Designing a nanobody against a DUF4256 protein from Facklamia hominis

A phenylalanine follows an arginine and a pair of lysines in one loop of the target, a DUF4256 domain-containing protein from Facklamia hominis. The starting nanobody gathers around this aromatic ring. All structures here are computed, and every verdict on binding is a prediction drawn from a modeled interface, never a measurement.

Target sequence: MKVLAGETWPFAGLILLDCYQKAPKERESLCYDQTARLGRKKFPPVSSVLEELAHLGSDLLTPDQYLAIQALLPLDEKGSSWLLTPPAIRELGGALFGDYRYQTSFIYHNGTESYYKERGFRTYLLLTDWPKP

Starting nanobody: QVQLQESGGGLVQAGGSLRLSCAASGNTFSINIMGWYRQAPGKEREFVAGIFDNGNAFYADSVKGRFTISRDNAKNTVYLQMNSLKPEDTAVYYCAVDLDGYSGSRSEPDYWGQGTQVTVSS

The predicted pose of the binder on its target:
């Protein structure tokens, strides 16, 4: 976990970010949400990212938040992370994830039912509401 | 092409144990997930257990605590240790392999074995 802040950045204040190099086993091999999990016939996972986040009381990073962090601290140099997916994409069956390769941040897509052994998710906690100007 | 050969099935009394094996041959380089399904007469094929090449294992609720899946990557072989067997575990057990975990395929596993019968008598 690391405390982060940036100049012009898409958080309401300071954050405590989950900066793991290798995701915990419990966070890997999960598809995006419960609906996708229950619809899988092939090797269904035991949980999903959104189901786990509900237990933790946390949110996923949006793509913009993820990219802002990547400018300060490269994440996912060997793995990848699920990202908060816009409703329009999710309604069409897609979900977003990101990684860092070739000194470059990437945002990708796959089906909400997809999962991978080296794809986890990252959580953050706002430490304070950012003071009003 | 990947070929799968199951072994270890048979007849066992309730409370007994069996160990199933499945060896993969052919183009096995990209095998991501190996696992087991089963099908009882008149029922749909159901998931039993799966294991990634990094050793992460996952199980159907009906077998948790009784079955253990393991994998020998050097031999491209997956094992299912079945303990405390019950008559309701009677089924044809199928080895299954998936090469493509990245796509999130909603289709069937990429390759299936021919199946091995497990019969648990009371």
């Amino acid at each position: 976990m690391k405390v982060l802040a940036g100049e012009t950045w898409p958080f309401a204040g300071l954050i405590l970010l989950d900066c793991y190099q290798k995701a915990p086993k419990e966070r890997e091999s999960l598809c995006y949400d419960q609906t996708a999990r229950l619809g899988r016939k092939k090797f269904p996972p035991v949980s999903s990212v959104l189901e786990e986040l509900a237990h933790l009381g946390s949110d996923l990073l949006t793509p913009d938040q993820y990219l802002a962090i990547q400018a300060l601290l490269p994440l996912d140099e060997k793995g990848s992370s699920w990202l908060l997916t816009p409703p329009a994409i999710r309604e069409l069956g897609g979900a977003l994830f990101g990684d860092y390769r070739y000194q470059t941040s990437f945002i990708y897509h796959n089906g909400t039912e997809s999962y991978y052994k080296e794809r986890g998710f990252r959580t953050y906690l706002l430490l304070t509401d950012w003071p009003k100007p | 092409q990947v070929q799968l050969q199951e072994s270890g099935g048979g007849l066992v009394q309730a409370g007994g144990s069996l160990r199933l094996s499945c060896a993969a041959s052919g183009n096995t380089f990209s095998i991501n997930i190996m696992g087991w399904y089963r099908q009882a007469p008149g029922k749909e094929r159901e998931f039993v257990a799966g294991i990634f090449d990094n050793g992460n294992a996952f199980y159907a609720d009906s077998v948790k605590g009784r079955f253990t899946i393991s994998r020998d990557n050097a031999k491209n072989t997956v094992y299912l240790q079945m303990n405390s067997l019950k008559p309701e575990d009677t089924a044809v057990y199928y080895c299954a392999v998936d090469l493509d975990g990245y796509s999130g395929s909603r289709s069937e596993p990429d390759y299936w074995g021919q199946g091995t019968q497990v019969t648990v008598s009371s």

Residues are numbered sequentially along each chain, without an antibody numbering scheme. At the start, binder Ile33, Tyr37, Phe47, Phe58, Asp98 and Pro109 surround target Phe43, and Asp98 and Asp53 form salt bridges with target Lys42 and Lys117, respectively. All substitutions are in the binder. Each design is made from and compared with the working design, the best one so far.

1. Q: What do F52W and N56A do in CDR2? A: They are predicted to be neutral, and the working design stays as it is. Phe52 lies against target Ser29, Tyr115 and Lys117, and the larger tryptophan trades Ser29 for Tyr116. Ala56 gives up the asparagine's contact with target Lys25, while binder Asp53 no longer nestles against Lys117. The gains and losses may simply cancel.

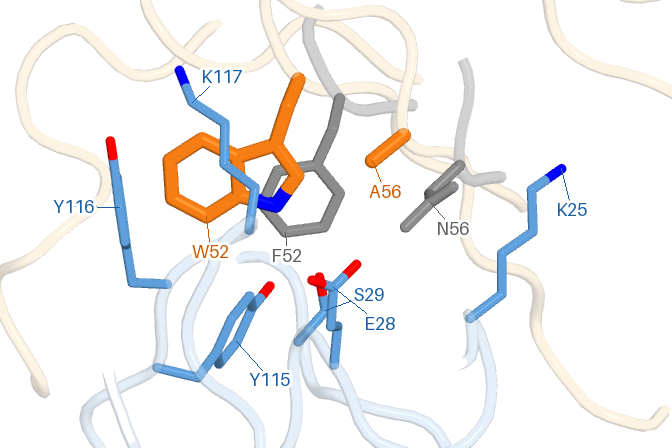
F52W and N56A near target Lys25, Ser29 and Tyr115 to Lys117, with old side chains in gray, new ones in orange and target residues in blue. Each close-up shows one of several predicted models, with close polar atoms joined by dashes; only those that persist from model to model count as bonds in the text.

2. Q: How do G101L, S103D and S107N fare in CDR3? A: They are computed to be favorable, and all three are carried forward. Gly101 has no lasting contact, whereas leucine reaches target Phe43 and Tyr115, a natural match of hydrocarbon to aromatic rings. Both serines only graze the target. Now the backbone of Asp103 hydrogen-bonds to target Lys42, as does that of binder Asp100, and Asn107 rests against target Lys41 and bonds to its backbone. Together these seem to outweigh the loss of binder Gly104's bond to target Arg40 and some CDR2 contact with target Lys117.

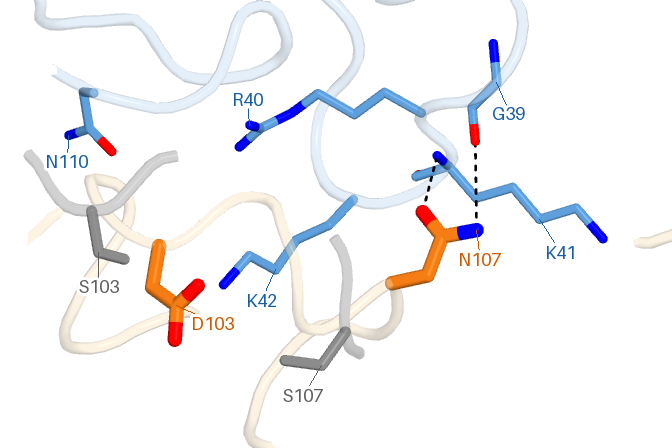
S107N and S103D beside target Gly39 to Lys42 and Asn110.

3. Q: What follows from F52Q and N54D in CDR2? A: The pair is expected to help and joins the working design. Gln52 replaces the ring's contacts with a hydrogen bond to target Ser29. Asn54 only brushes target Lys117, but aspartate forms a salt bridge with target Lys25. Binder Phe58 also shifts from target Phe43 toward Pro45 and Tyr115. Polar side chains appear to suit this serine and lysine patch, though neither substitution can take the credit alone.

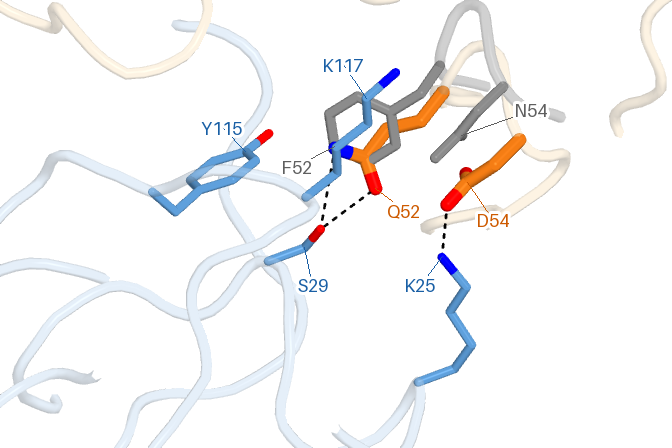
F52Q and N54D with target Lys25, Ser29, Tyr115 and Lys117.

4. Q: What is the effect of L99D and Y102D in CDR3? A: The result is a predicted gain, and both are kept. Position 99 stays clear of the target before and after. Tyr102 leans on target Tyr115 and Tyr116, whereas Asp102 forms a salt bridge with target Arg119 and hydrogen bonds with Asn110 and Ser114. The backbones of binder Leu101 and Asp102 also bond to that of target Tyr115, although binder Asp103 loses its bond to Lys42. A short carboxylate fitting among hydrogen-bond donors is the likeliest explanation, but L99D may contribute indirectly.

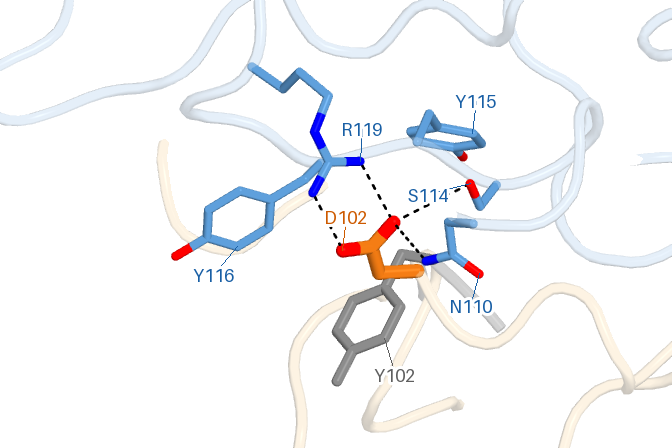
Y102D among target Asn110, Ser114, Tyr115, Tyr116 and Arg119.

5. Q: How does the design respond to I33F in CDR1 and D98I in CDR3? A: It scores far below the working design and is dropped. Ile33 and Asp98 both touch target Phe43, and Asp98 also pairs with target Lys42. The variant cannot be placed reliably, so its contacts are unknown. Isoleucine cannot keep the salt bridge, and a ring at 33 may crowd Phe43.

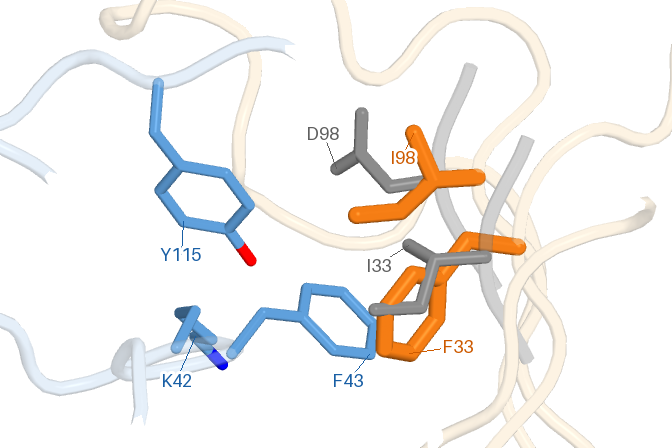
D98I and I33F next to target Lys42, Phe43 and Tyr115.

6. Q: What about G35E in CDR1 with A96I in CDR3? A: These are predicted to be strongly deleterious, and neither is kept. Gly35 and Ala96 are tiny residues at the fringe of target Phe43. With the larger pair, the model finds no trustworthy binding arrangement. Perhaps they fill space the ring needs, and glutamate would also put a charge in a largely nonpolar spot.

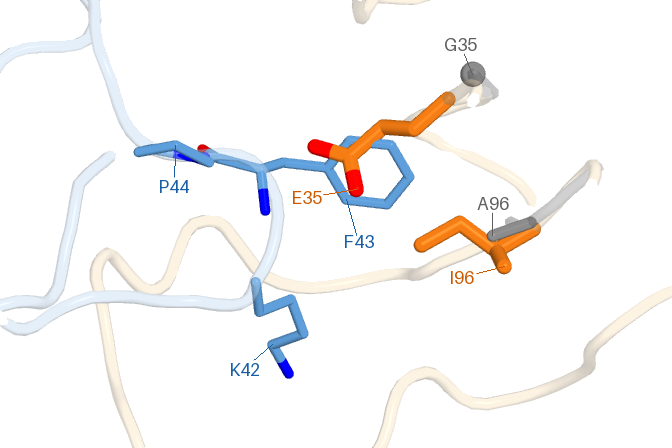
G35E and A96I, overlaid on the earlier design's pose, near target Lys42, Phe43 and Pro44.

7. Q: What happens with I33V and G35R, both in CDR1? A: The prediction is a large loss, so the working design stands. Ile33 contacts target Phe43 and Gly35 skims it, but the variant's position is too uncertain to show new contacts. Valine removes just one carbon, while arginine adds a long, positive side chain near a loop that is already positive. That makes G35R the stronger suspect.

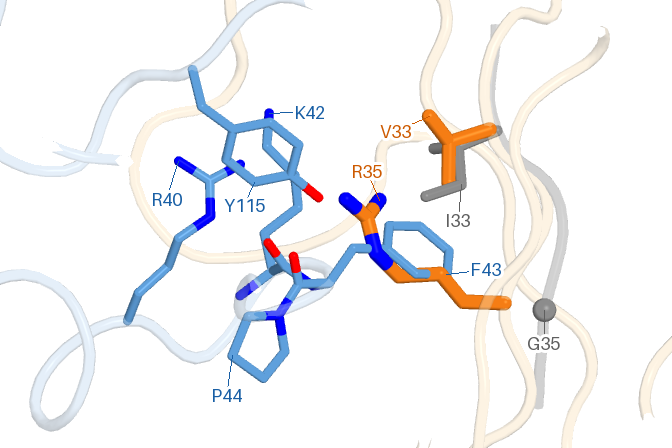
G35R and I33V, overlaid on the earlier design's pose, with target Arg40, Lys42, Phe43, Pro44 and Tyr115.

8. Q: Where do G35V in CDR1 and F58Y in CDR2 lead? A: They are computed to be highly unfavorable and are discarded. Phe58 sits against target Pro45, Val46 and Tyr115, and Gly35 borders Phe43. No dependable complex emerges for the variant. Valine is uncharged, so bulk alone may be the trouble at 35, though the new hydroxyl at 58 could also be at fault.

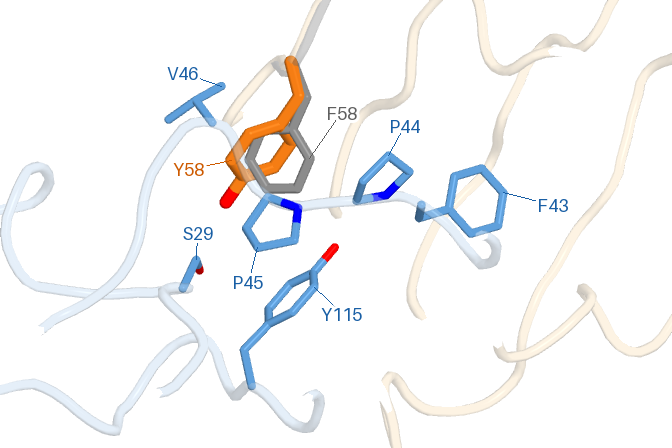
F58Y, overlaid on the earlier design's pose, near target Ser29, Phe43 to Val46 and Tyr115.

9. Q: What comes of Q52F in CDR2 and D102M in CDR3? A: They are expected to hurt badly and are not adopted. The variant has no credible placement from which to read contacts. Chemically, phenylalanine cannot replace Gln52's hydrogen bond to target Ser29, and methionine cannot replace Asp102's salt bridge to target Arg119 or its side-chain bonds to Asn110 and Ser114. Either loss could matter.

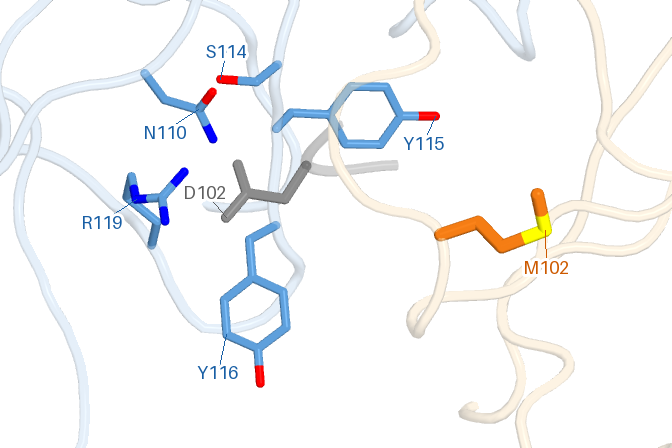
D102M, overlaid on the earlier design's pose, beside target Asn110, Ser114 to Tyr116 and Arg119.

10. Q: How do D98Y, D102R and G104N perform in CDR3? A: This design scores well below the working design, by a wide margin, and is set aside. The aspartates pair with target Lys42 and Arg119, while Gly104 lightly touches target Asn110, Glu113 and Ser114. The new contacts cannot be established. Losing both salt bridges and pointing an arginine toward Arg119 could explain the result, leaving the role of G104N open.

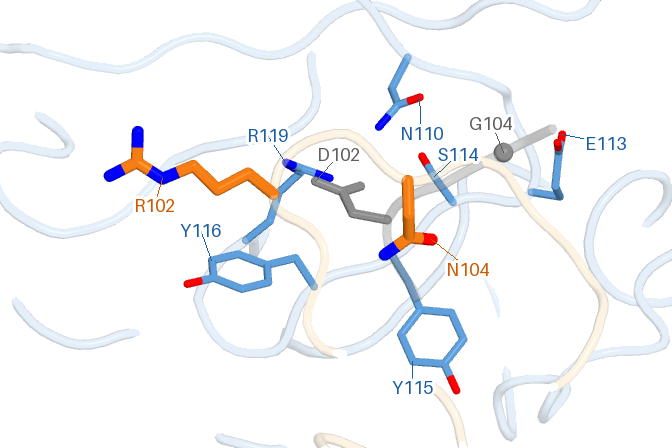
D102R and G104N, overlaid on the earlier design's pose, with target Asn110, Glu113 to Tyr116 and Arg119.

11. Q: What do G104N and D110R do in CDR3? A: They are predicted to be beneficial, and both enter the working design. Asn104 settles against target Glu113, which glycine only grazes. Binder position 110 has no persistent contact as aspartate or arginine, so contacts do not explain any part it plays. Elsewhere, hydrogen bonds form from binder Asp102 to the backbone of target Tyr115, from Asp103's backbone to target Lys42, and from Asn107 to the backbone of target Gly39. In exchange, the Leu101 to Tyr115 and Asp102 to Ser114 bonds disappear, along with Phe58's contact with Pro45. The result suggests that G104N is not the main problem in design 10.

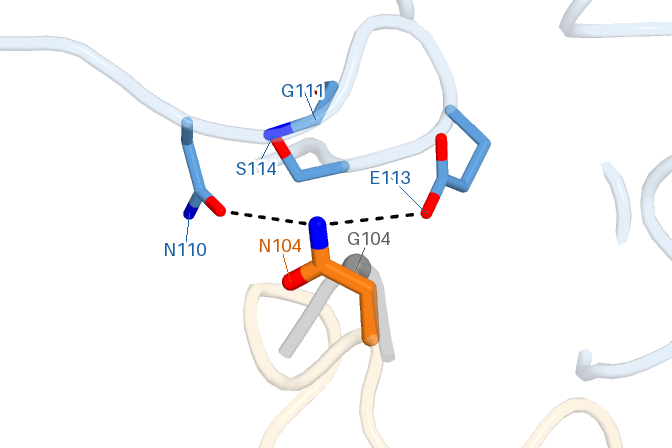
G104N near target Asn110, Gly111, Glu113 and Ser114.

12. Q: What if Q52F in CDR2 and D103S in CDR3 restore the starting residues? A: A large predicted loss follows, and the working design is unchanged. Phe52 lies against target Ser29 and Tyr115 but lacks glutamine's hydrogen bond. Ser103 merely brushes target Arg40 and Lys42, without Asp103's backbone bond to Lys42. Binder Asp102 loses its bond to the Tyr115 backbone, and Asn107 loses hold of target Gly39 and Arg40. The polar contacts may support one another, and an acid at 103 may suit the positive loop.

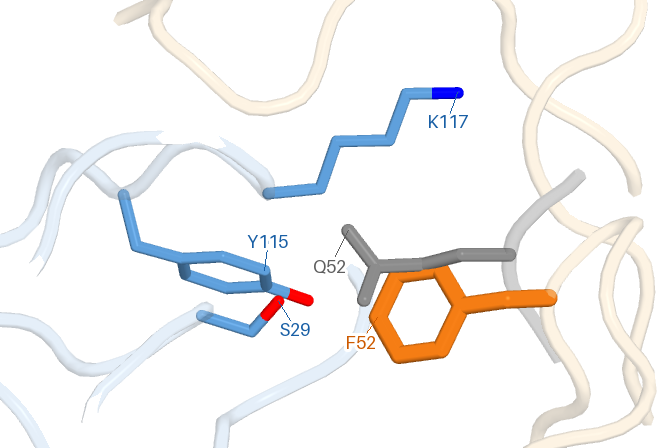
Q52F with target Ser29, Tyr115 and Lys117.

13. Q: How do G35A in CDR1 and D102L in CDR3 turn out? A: They are computed to be very unfavorable and are left behind. The model gives no reliable arrangement for them. Alanine adds only a methyl group beside target Phe43, while leucine resembles Asp102 in shape but cannot pair with target Arg119. Both positions also change in earlier designs that fare poorly, so the blame cannot be divided.

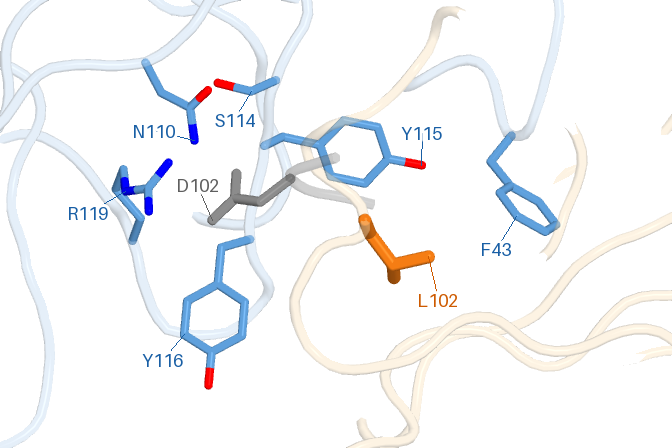
D102L near target Phe43, Asn110, Ser114 to Tyr116 and Arg119.

14. Q: What is the outcome of I33D in CDR1 with A96L and L101Q in CDR3? A: The set is expected to hurt severely and is not retained. Ile33 and Leu101 give target Phe43 nonpolar cover, Leu101 also meets target Tyr115, and Ala96 sits at the edge of Phe43. The variant's placement is uncertain, but making that cover polar while adding bulk at 96 plausibly spoils the pocket.

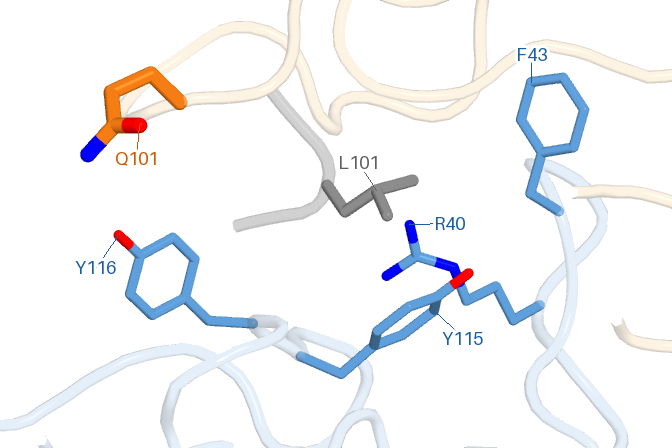
L101Q, overlaid on the earlier design's pose, with target Arg40, Phe43, Tyr115 and Tyr116.

15. Q: What do I33V in CDR1 and D102N in CDR3 change? A: They score below the working design and are not kept. Val33 still touches target Phe43, as isoleucine does. Asn102 keeps the contact with target Ser114 and the bond to the Tyr115 backbone, and it adds contact with Tyr116. However, it loses the Arg119 salt bridge and the backbone bond to Asn110. Asparagine is nearly aspartate's shape, so the missing charge is the likely cost, though valine may share it. Because Val33 holds its contact here, suspicion in design 7 falls further on G35R.

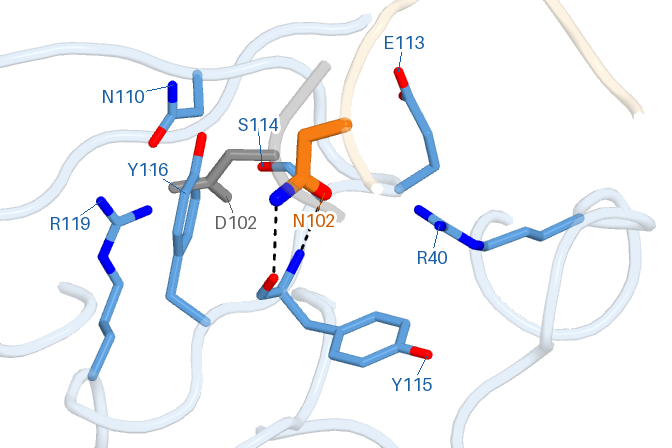
D102N among target Arg40, Asn110, Glu113 to Tyr116 and Arg119.

The best design overall is design 11, which carries F52Q, N54D, L99D, G101L, Y102D, S103D, G104N, S107N and D110R. It is predicted to bind far better than the starting nanobody, and its interface is modeled with confidence.

Final nanobody: QVQLQESGGGLVQAGGSLRLSCAASGNTFSINIMGWYRQAPGKEREFVAGIQDDGNAFYADSVKGRFTISRDNAKNTVYLQMNSLKPEDTAVYYCAVDDDLDDNSRNEPRYWGQGTQVTVSS

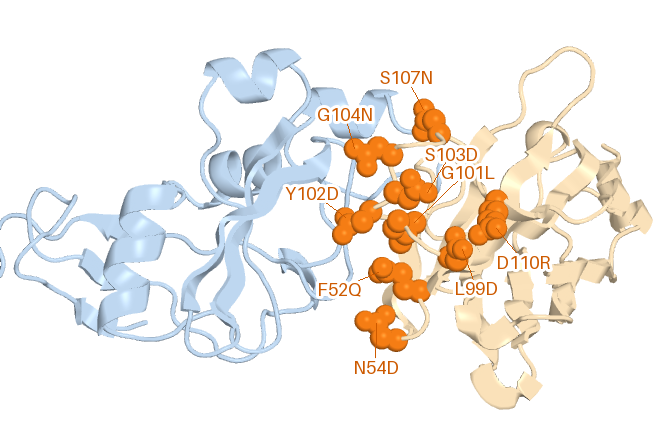
The whole final complex, with the target in pale blue, the binder in pale orange and side chains that differ from the start as orange spheres.

What does this target want from a binder? The predictions favor a largely nonpolar pocket for target Phe43, lined by binder Ile33, Tyr37, Phe47, Phe58, Leu101 and Pro109, with Gly35 and Ala96 left small. Around it they favor aspartates that meet the target's positive charges: binder Asp54 with Lys25, Asp53 with Lys117, Asp98 with Lys42 and Asp102 with Arg119. Hydrogen bonds complete the interface, from binder Gln52 to target Ser29 and from Tyr37, Asn107 and the backbone at 100, 101 and 103 to the target's Gly39 to Phe43 loop.

The predictions argue against enlarging positions 35 or 96, making 33 or 101 polar, removing the acid at 98 or 102, and reverting 52 and 103 together. Every design changes more than one residue, so each of these preferences is an inference from combinations.